Binder Side-Chain Chemistry at a Basic, Aromatic Surface of the Ribonuclease P Protein Component from Chloroflexota

The site considered here poses a mixed chemical problem. Arginine and lysine side chains stand beside tryptophan, alanine, valine, leucine and proline, so a binder must cover nonpolar surface while giving the positive charges and exposed backbone suitable partners. The target is the protein component of ribonuclease P, the enzyme that trims the 5′ leader from precursor tRNA. Structures and binding outcomes alike are computed here; nothing has been measured.

The target sequence, possibly one domain of the protein, is: MLRPRANAAPRAASDQLEKLARKEDFERVRREGARWRGKYCVLNAARAPAQADEPHGLQTRVGYITTRAIGSAVKRNRARRLLQEAMRHLSDSIAPGWDIVLIAQPSIIAESARMQQVQDDLLWLLNKAHLIRTAPIAK

The starting binder, a 69-residue minibinder, is: QRKLSKEELVKVAQKLIEEKEKEYGKKLVPFLEFRLAQLQEAPGPTYEEVKKIFEEVAEDFEESQKAAQ

In the starting model, the binder's helix 2 sets Phe31 and Phe34 against a nonpolar patch that includes the target's Trp98. Its helix 3 places Asp60 in a salt bridge with the target's Lys128 and Phe61 against the target's Ala34. This is the first working design.

1. The first variant carries Gln38Glu, in helix 2. The complex formed by the target and this binder is likely no different from that of the working design, which is retained. Gln38 hydrogen-bonds through its side chain to the backbone of the target's Ile132; Glu38 loses that bond and only grazes the target's Arg133 and Thr134. Attraction between the new negative charge and Arg133 may offset the loss.

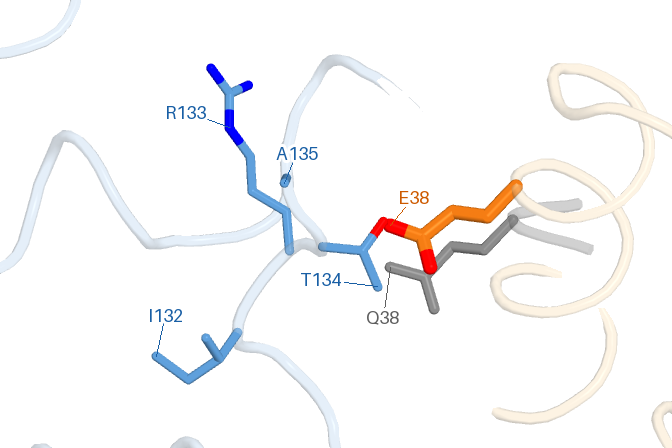
Close-up of Gln38Glu, with the old side chain gray, the new one orange and the target's Ile132, Arg133, Thr134 and Ala135 blue. The close-ups each come from a single predicted structure, whose polar contacts are dashed; the discussion ignores those that don't recur across predictions.

2. The next variant carries Phe34Tyr, also in helix 2. The mutation is flagged as a possible affinity gain, and the variant becomes the working design. Phe34 lies against the target's Arg47, Ala95 and Trp98. Tyr34 keeps the contacts with Ala95 and Trp98 but not the one with Arg47. The contacts do not explain the predicted gain.

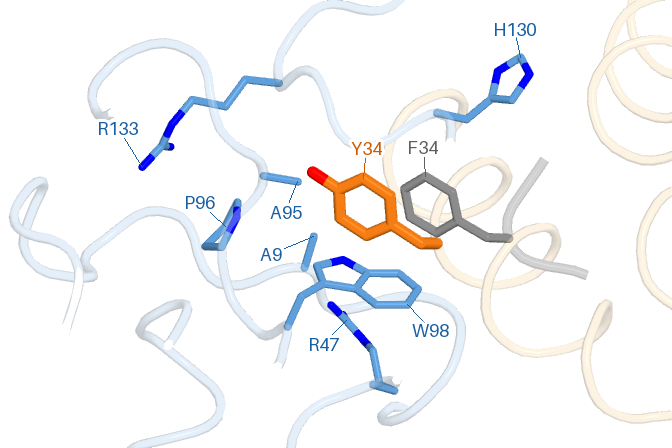
Close-up of Phe34Tyr, with the target's Arg47, Ala95, Pro96 and Trp98 among the residues drawn.

3. This variant carries Gln40His, near the end of helix 2. It binds the target about equally, probably, and the working design stands. Neither side chain holds a lasting contact with the target. Elsewhere, the binder's Gln65 gains a side-chain hydrogen bond to the backbone of the target's Arg35, without a predicted benefit.

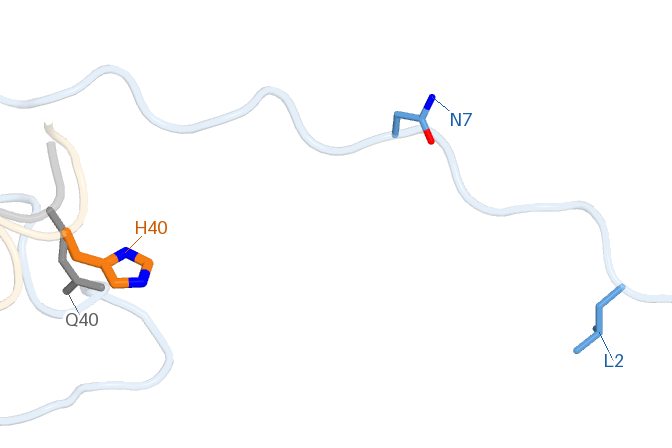
Close-up of Gln40His, with the target's Leu2 and Asn7.

4. This variant carries Ala68Val, near the end of helix 3. The complex it forms with the target is likely no different from that of the working design, which is kept. Both Ala68 and Val68 rest against the target's Arg35. The small increase in nonpolar bulk apparently reaches no additional surface.

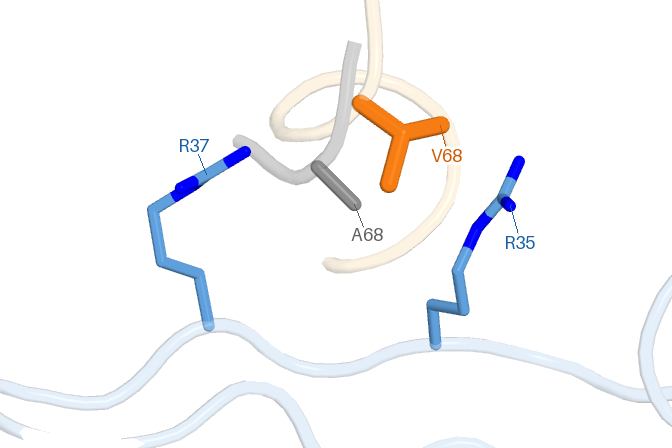
Close-up of Ala68Val, with the target's Arg35 and Arg37.

5. This variant combines Arg35Tyr in helix 2 with Glu56Ile + Phe61Val in helix 3. The combination is flagged as a possible large affinity loss and is not carried forward. In the working design, Arg35 has no lasting target contact, Glu56 only brushes the target's His130, and Phe61 covers the target's Ala34. In the variant, the model does not place any of the new side chains reliably. Trimming the aromatic Phe61 to valine may weaken the nonpolar contact, but the mutations are not separated.

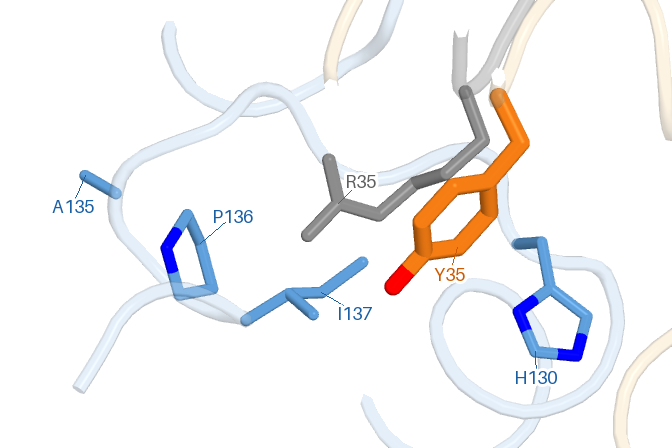
Close-up of Arg35Tyr, with the target's His130, Ala135, Pro136 and Ile137.

6. This variant carries Glu41Gln, at the end of helix 2. It binds the target about equally, probably, so the working design is unchanged. Neither Glu41 nor Gln41 makes a lasting contact with the target. Removing a negative charge here therefore has little visible consequence in the model.

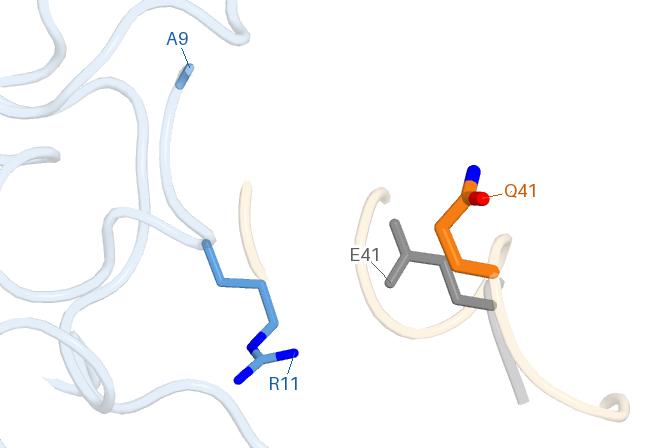
Close-up of Glu41Gln, with the target's Ala9 and Arg11.

7. This variant carries Glu41Trp, at the same position. The complex it forms with the target is likely looser than that of the working design, which is retained. Trp41 still finds no lasting target contact. Elsewhere, the binder's Phe61 gains packing against the target's Trp36, and Gln65 gains a side-chain hydrogen bond to the backbone of Arg35, while the backbone of Asp60 loses its hydrogen bond to Trp36. These mixed changes do not clearly account for the prediction.

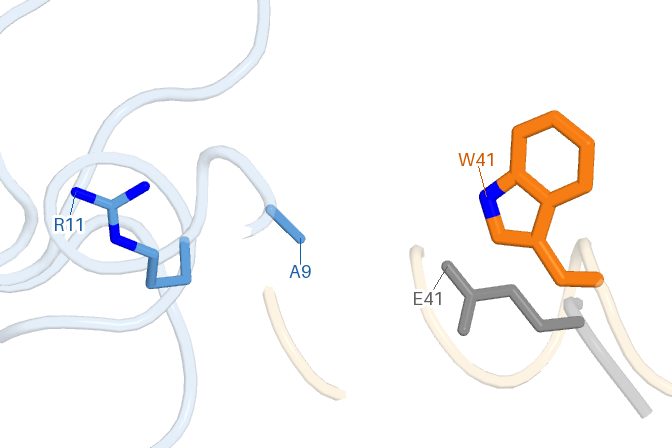
Close-up of Glu41Trp, with the target's Ala9 and Arg11.

8. This variant carries Ala68Phe, in helix 3. The mutation is flagged as a possible affinity gain, and the variant becomes the working design. Ala68 touches only the target's Arg35, whereas Phe68 also covers Trp36, Arg37 and Val42. The likely reason is size: the large aromatic side chain reaches nonpolar surface that alanine and valine leave uncovered.

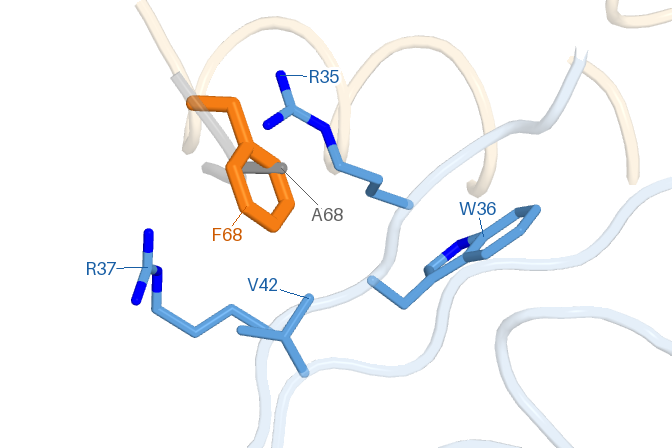
Close-up of Ala68Phe, with the target's Arg35, Trp36, Arg37 and Val42.

9. This variant carries Glu41Ile, in helix 2. It binds the target about equally, probably, and the working design is kept. Ile41, like Glu41, makes no lasting contact with the target. With no target surface to cover, its nonpolar side chain has no evident way to help.

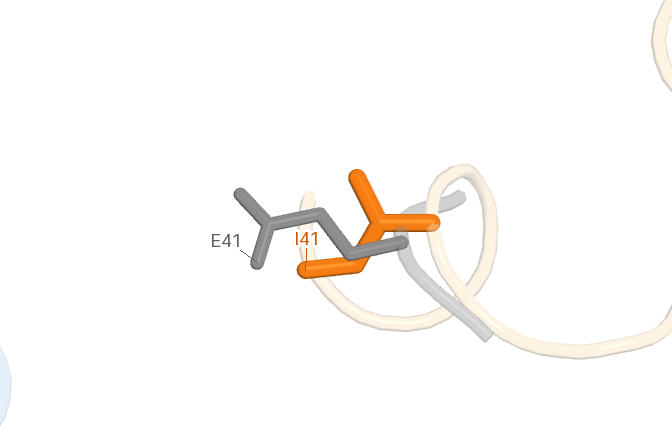
Close-up of Glu41Ile, where no target residue is close enough to be drawn.

10. This variant combines Tyr34Thr in helix 2, Pro45Leu in the following loop and Phe68Ala in helix 3. The complex it forms with the target is likely much looser than that of the working design, which stands. Thr34 hydrogen-bonds to the target's Arg47 and Trp98 but gives up the contacts Tyr34 makes with Ala95 and Pro96. Residue 45 grazes the target's Ile137 before and after, and Ala68 holds no lasting contact. The binder's Pro30 gains contact with Arg47. Loss of aromatic bulk at positions 34 and 68 may contribute, though the combination cannot apportion the effect.

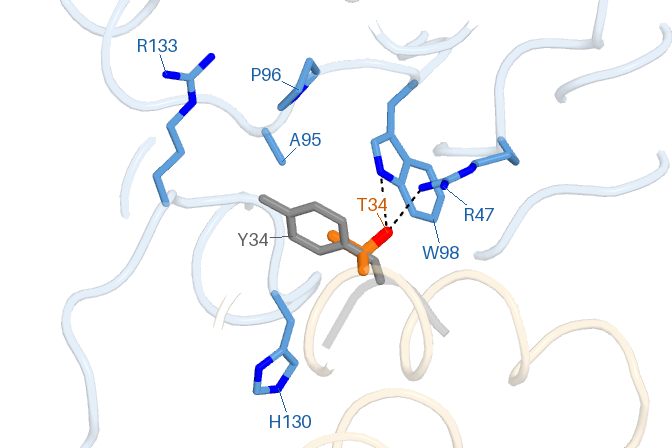
Close-up of Tyr34Thr, with the target's Arg47, Ala95, Pro96 and Trp98 among the residues drawn.

11. This variant carries Tyr34Trp, in helix 2. The mutation is flagged as probably neutral for affinity, and the working design is retained. Both aromatic side chains lie against the target's Ala95, Pro96 and Trp98. The preserved nonpolar contact is consistent with the unchanged prediction.

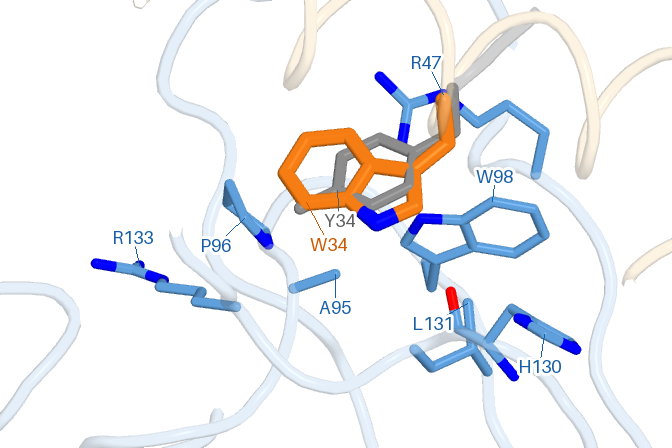
Close-up of Tyr34Trp, with the target's Arg47, Ala95, Pro96 and Trp98 among the residues drawn.

12. This variant combines Lys3Asp near the start of the chain with Lys27Glu + Gln38Tyr in helix 2. It binds the target much worse, probably, and is not carried forward. Lys3 brushes the target's Lys139; Asp3 does not hold that contact. Lys27 lies against the target's Glu32 and hydrogen-bonds through its side chain to the backbone of Arg31, but Glu27 only skims Glu32 and Gly33. Tyr38 replaces Gln38's bond to Thr134 with backbone hydrogen bonds and packing at Thr134 and Ala135. The binder's Glu63 also loses its salt bridge with Lys128. Repulsion between Glu27 and Glu32 is a plausible contributor, not an isolated cause.

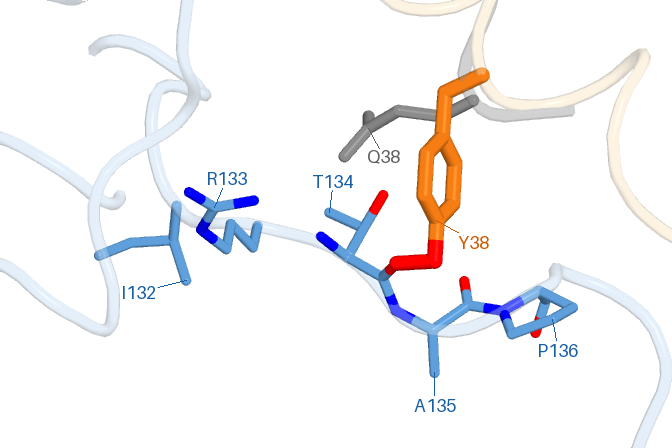
Close-up of Gln38Tyr, with the target's Ile132, Arg133, Thr134, Ala135 and Pro136.

13. This variant carries Pro43Gln, in the loop after helix 2. The complex it forms with the target is likely no different from that of the working design, which is kept. Pro43 lightly touches the target's Pro136, and Gln43 lightly touches Lys139 instead. One marginal contact replaces another, which fits the flat prediction.

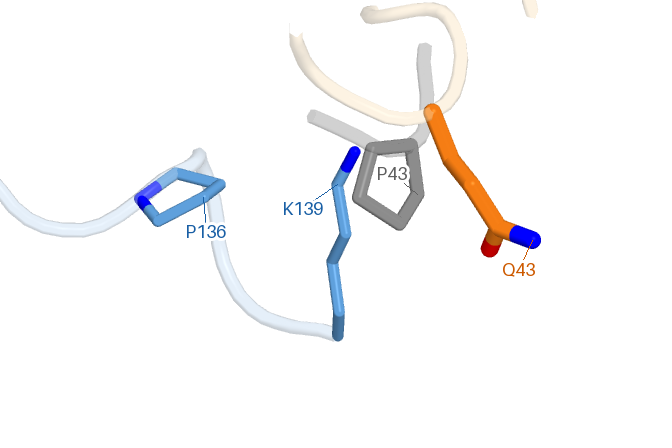
Close-up of Pro43Gln, with the target's Pro136 and Lys139.

14. This variant combines Ala37Glu in helix 2 with Val57Ile + Ser64Gly in helix 3. The combination is flagged as a possible affinity gain, and the variant becomes the working design. Ala37 has no lasting target contact, whereas Glu37 forms a salt bridge with the target's Arg47. Residue 57 rests against His130 before and after. Ser64 packs against Trp36 and hydrogen-bonds through its side chain to the backbone of Arg35; Gly64 leaves only faint contact with both. The binder's Gln65 gains contact with Ala34. The new charge pair may help, but the gain belongs to the combination.

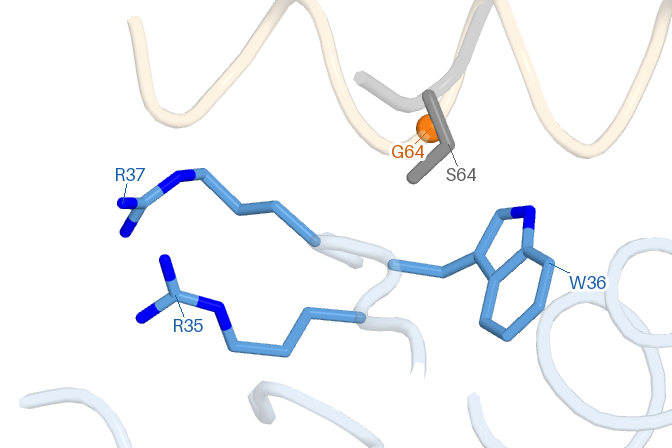
Close-up of Ser64Gly, with the target's Arg35, Trp36 and Arg37.

15. This variant carries Glu37Val, in helix 2. It binds the target about equally, probably, so the working design stands. Val37 loses the salt bridge with the target's Arg47 and gains no lasting contact. The charge pair therefore appears to add little to the prediction on its own.

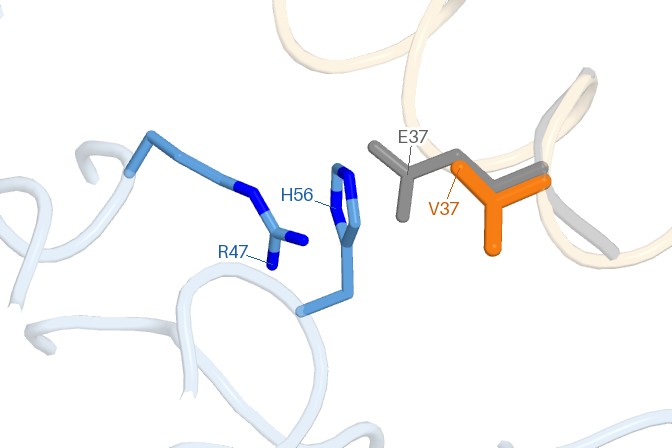
Close-up of Glu37Val, with the target's Arg47 and His56.

16. This variant combines Tyr34Phe in helix 2 with Asp60Gln + Phe68Glu in helix 3. The complex it forms with the target is likely much looser than that of the working design, which is retained. Phe34 loses only the contact with the target's Pro96. Gln60 still hydrogen-bonds to Lys128 but cannot form Asp60's salt bridge, and its hydrogen bond to His130 is gone. Glu68 keeps Arg35 but uncovers Trp36, Arg37 and Val42. The binder's Phe31 and Ala42 also lose contact with Leu131 and Pro136. Lost charge pairing and lost nonpolar cover may both matter; their shares are unresolved.

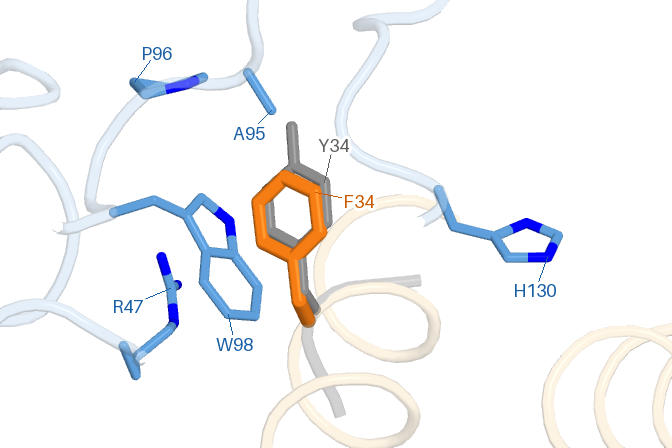
Close-up of Tyr34Phe, with the target's Arg47, Ala95, Pro96, Trp98 and His130.

17. This variant carries Ala67Asp, near the end of helix 3. The mutation is flagged as probably neutral for affinity, and the working design is unchanged. Both Ala67 and Asp67 make only slight contact with the target's Arg37. Opposite charge alone seems insufficient here without a firmer contact.

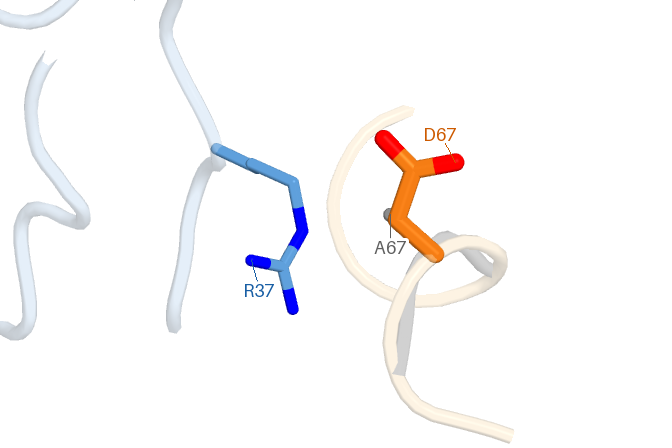
Close-up of Ala67Asp, with the target's Arg37.

18. This variant carries Tyr34Ala, in helix 2. It binds the target about equally, probably, and the working design is kept. Ala34 retains contact with the target's Arg47 and Trp98 but loses Ala95 and Pro96, and the binder's Phe31 loses Leu131. The unchanged prediction is not explained by these losses; neighboring contacts may compensate.

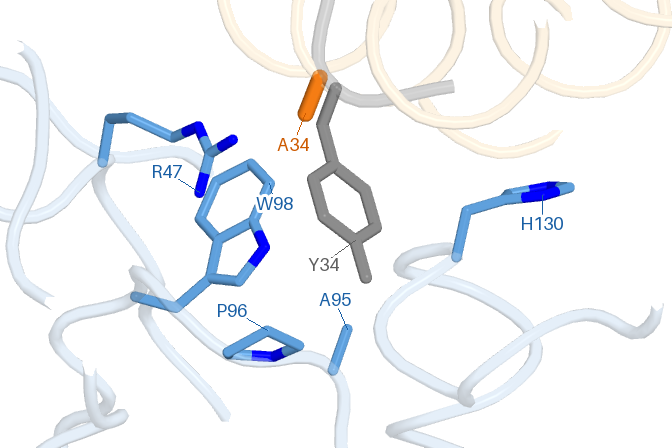
Close-up of Tyr34Ala, with the target's Arg47, Ala95, Pro96, Trp98 and His130.

The best design overall is thus the one adopted with Ala37Glu + Val57Ile + Ser64Gly, which also carries Phe34Tyr and Ala68Phe. It is predicted to bind far better than the starting binder, and its modelled interface is confident. Its sequence is: QRKLSKEELVKVAQKLIEEKEKEYGKKLVPFLEYRLEQLQEAPGPTYEEVKKIFEEIAEDFEEGQKAFQ

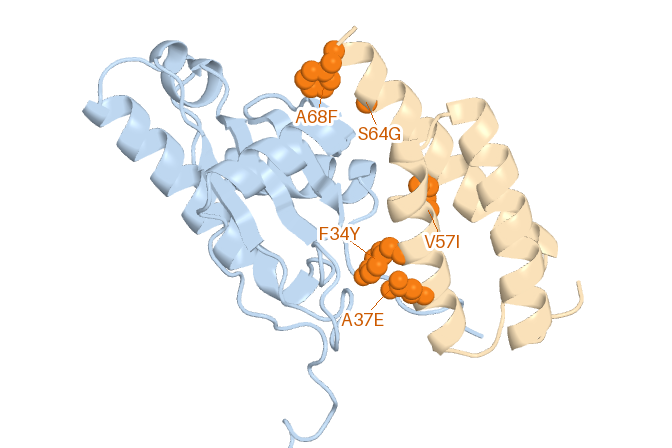
The whole final complex, with the target pale blue, the binder pale orange and the side chains that differ from the start shown as orange spheres.

Taken together, the predictions favor a binder that covers the target's nonpolar surface with large side chains and meets its charges selectively. The clearest case is position 68, where phenylalanine spans Arg35, Trp36, Arg37 and Val42; valine brings no gain over alanine, and alanine or glutamate appears only in combinations predicted to be much weaker. Phe31 and Phe61 supply further aromatic cover, around Trp98 and Trp36 respectively, although replacing Phe61 is tested only alongside other mutations.

Position 34 is more tolerant. Tyrosine is favored over phenylalanine early on, yet tryptophan and even alanine later appear equivalent to it, so an aromatic residue there is reasonable but not shown to be essential.

Among polar positions, Asp60 suits Lys128 and His130, and Lys27 suits Glu32 and the backbone of Arg31. Keeping both is prudent, though their replacements are never isolated. Glu37 can pair with Arg47 but seems dispensable, and Gln38 tolerates glutamate despite losing a hydrogen bond. At position 41, which lacks lasting target contact, tryptophan is best avoided, while glutamine and isoleucine bring no expected gain. More broadly, the predictions advise against stripping bulk from position 68, placing negative charge beside Glu32, or assuming that every added hydrogen bond or salt bridge strengthens binding.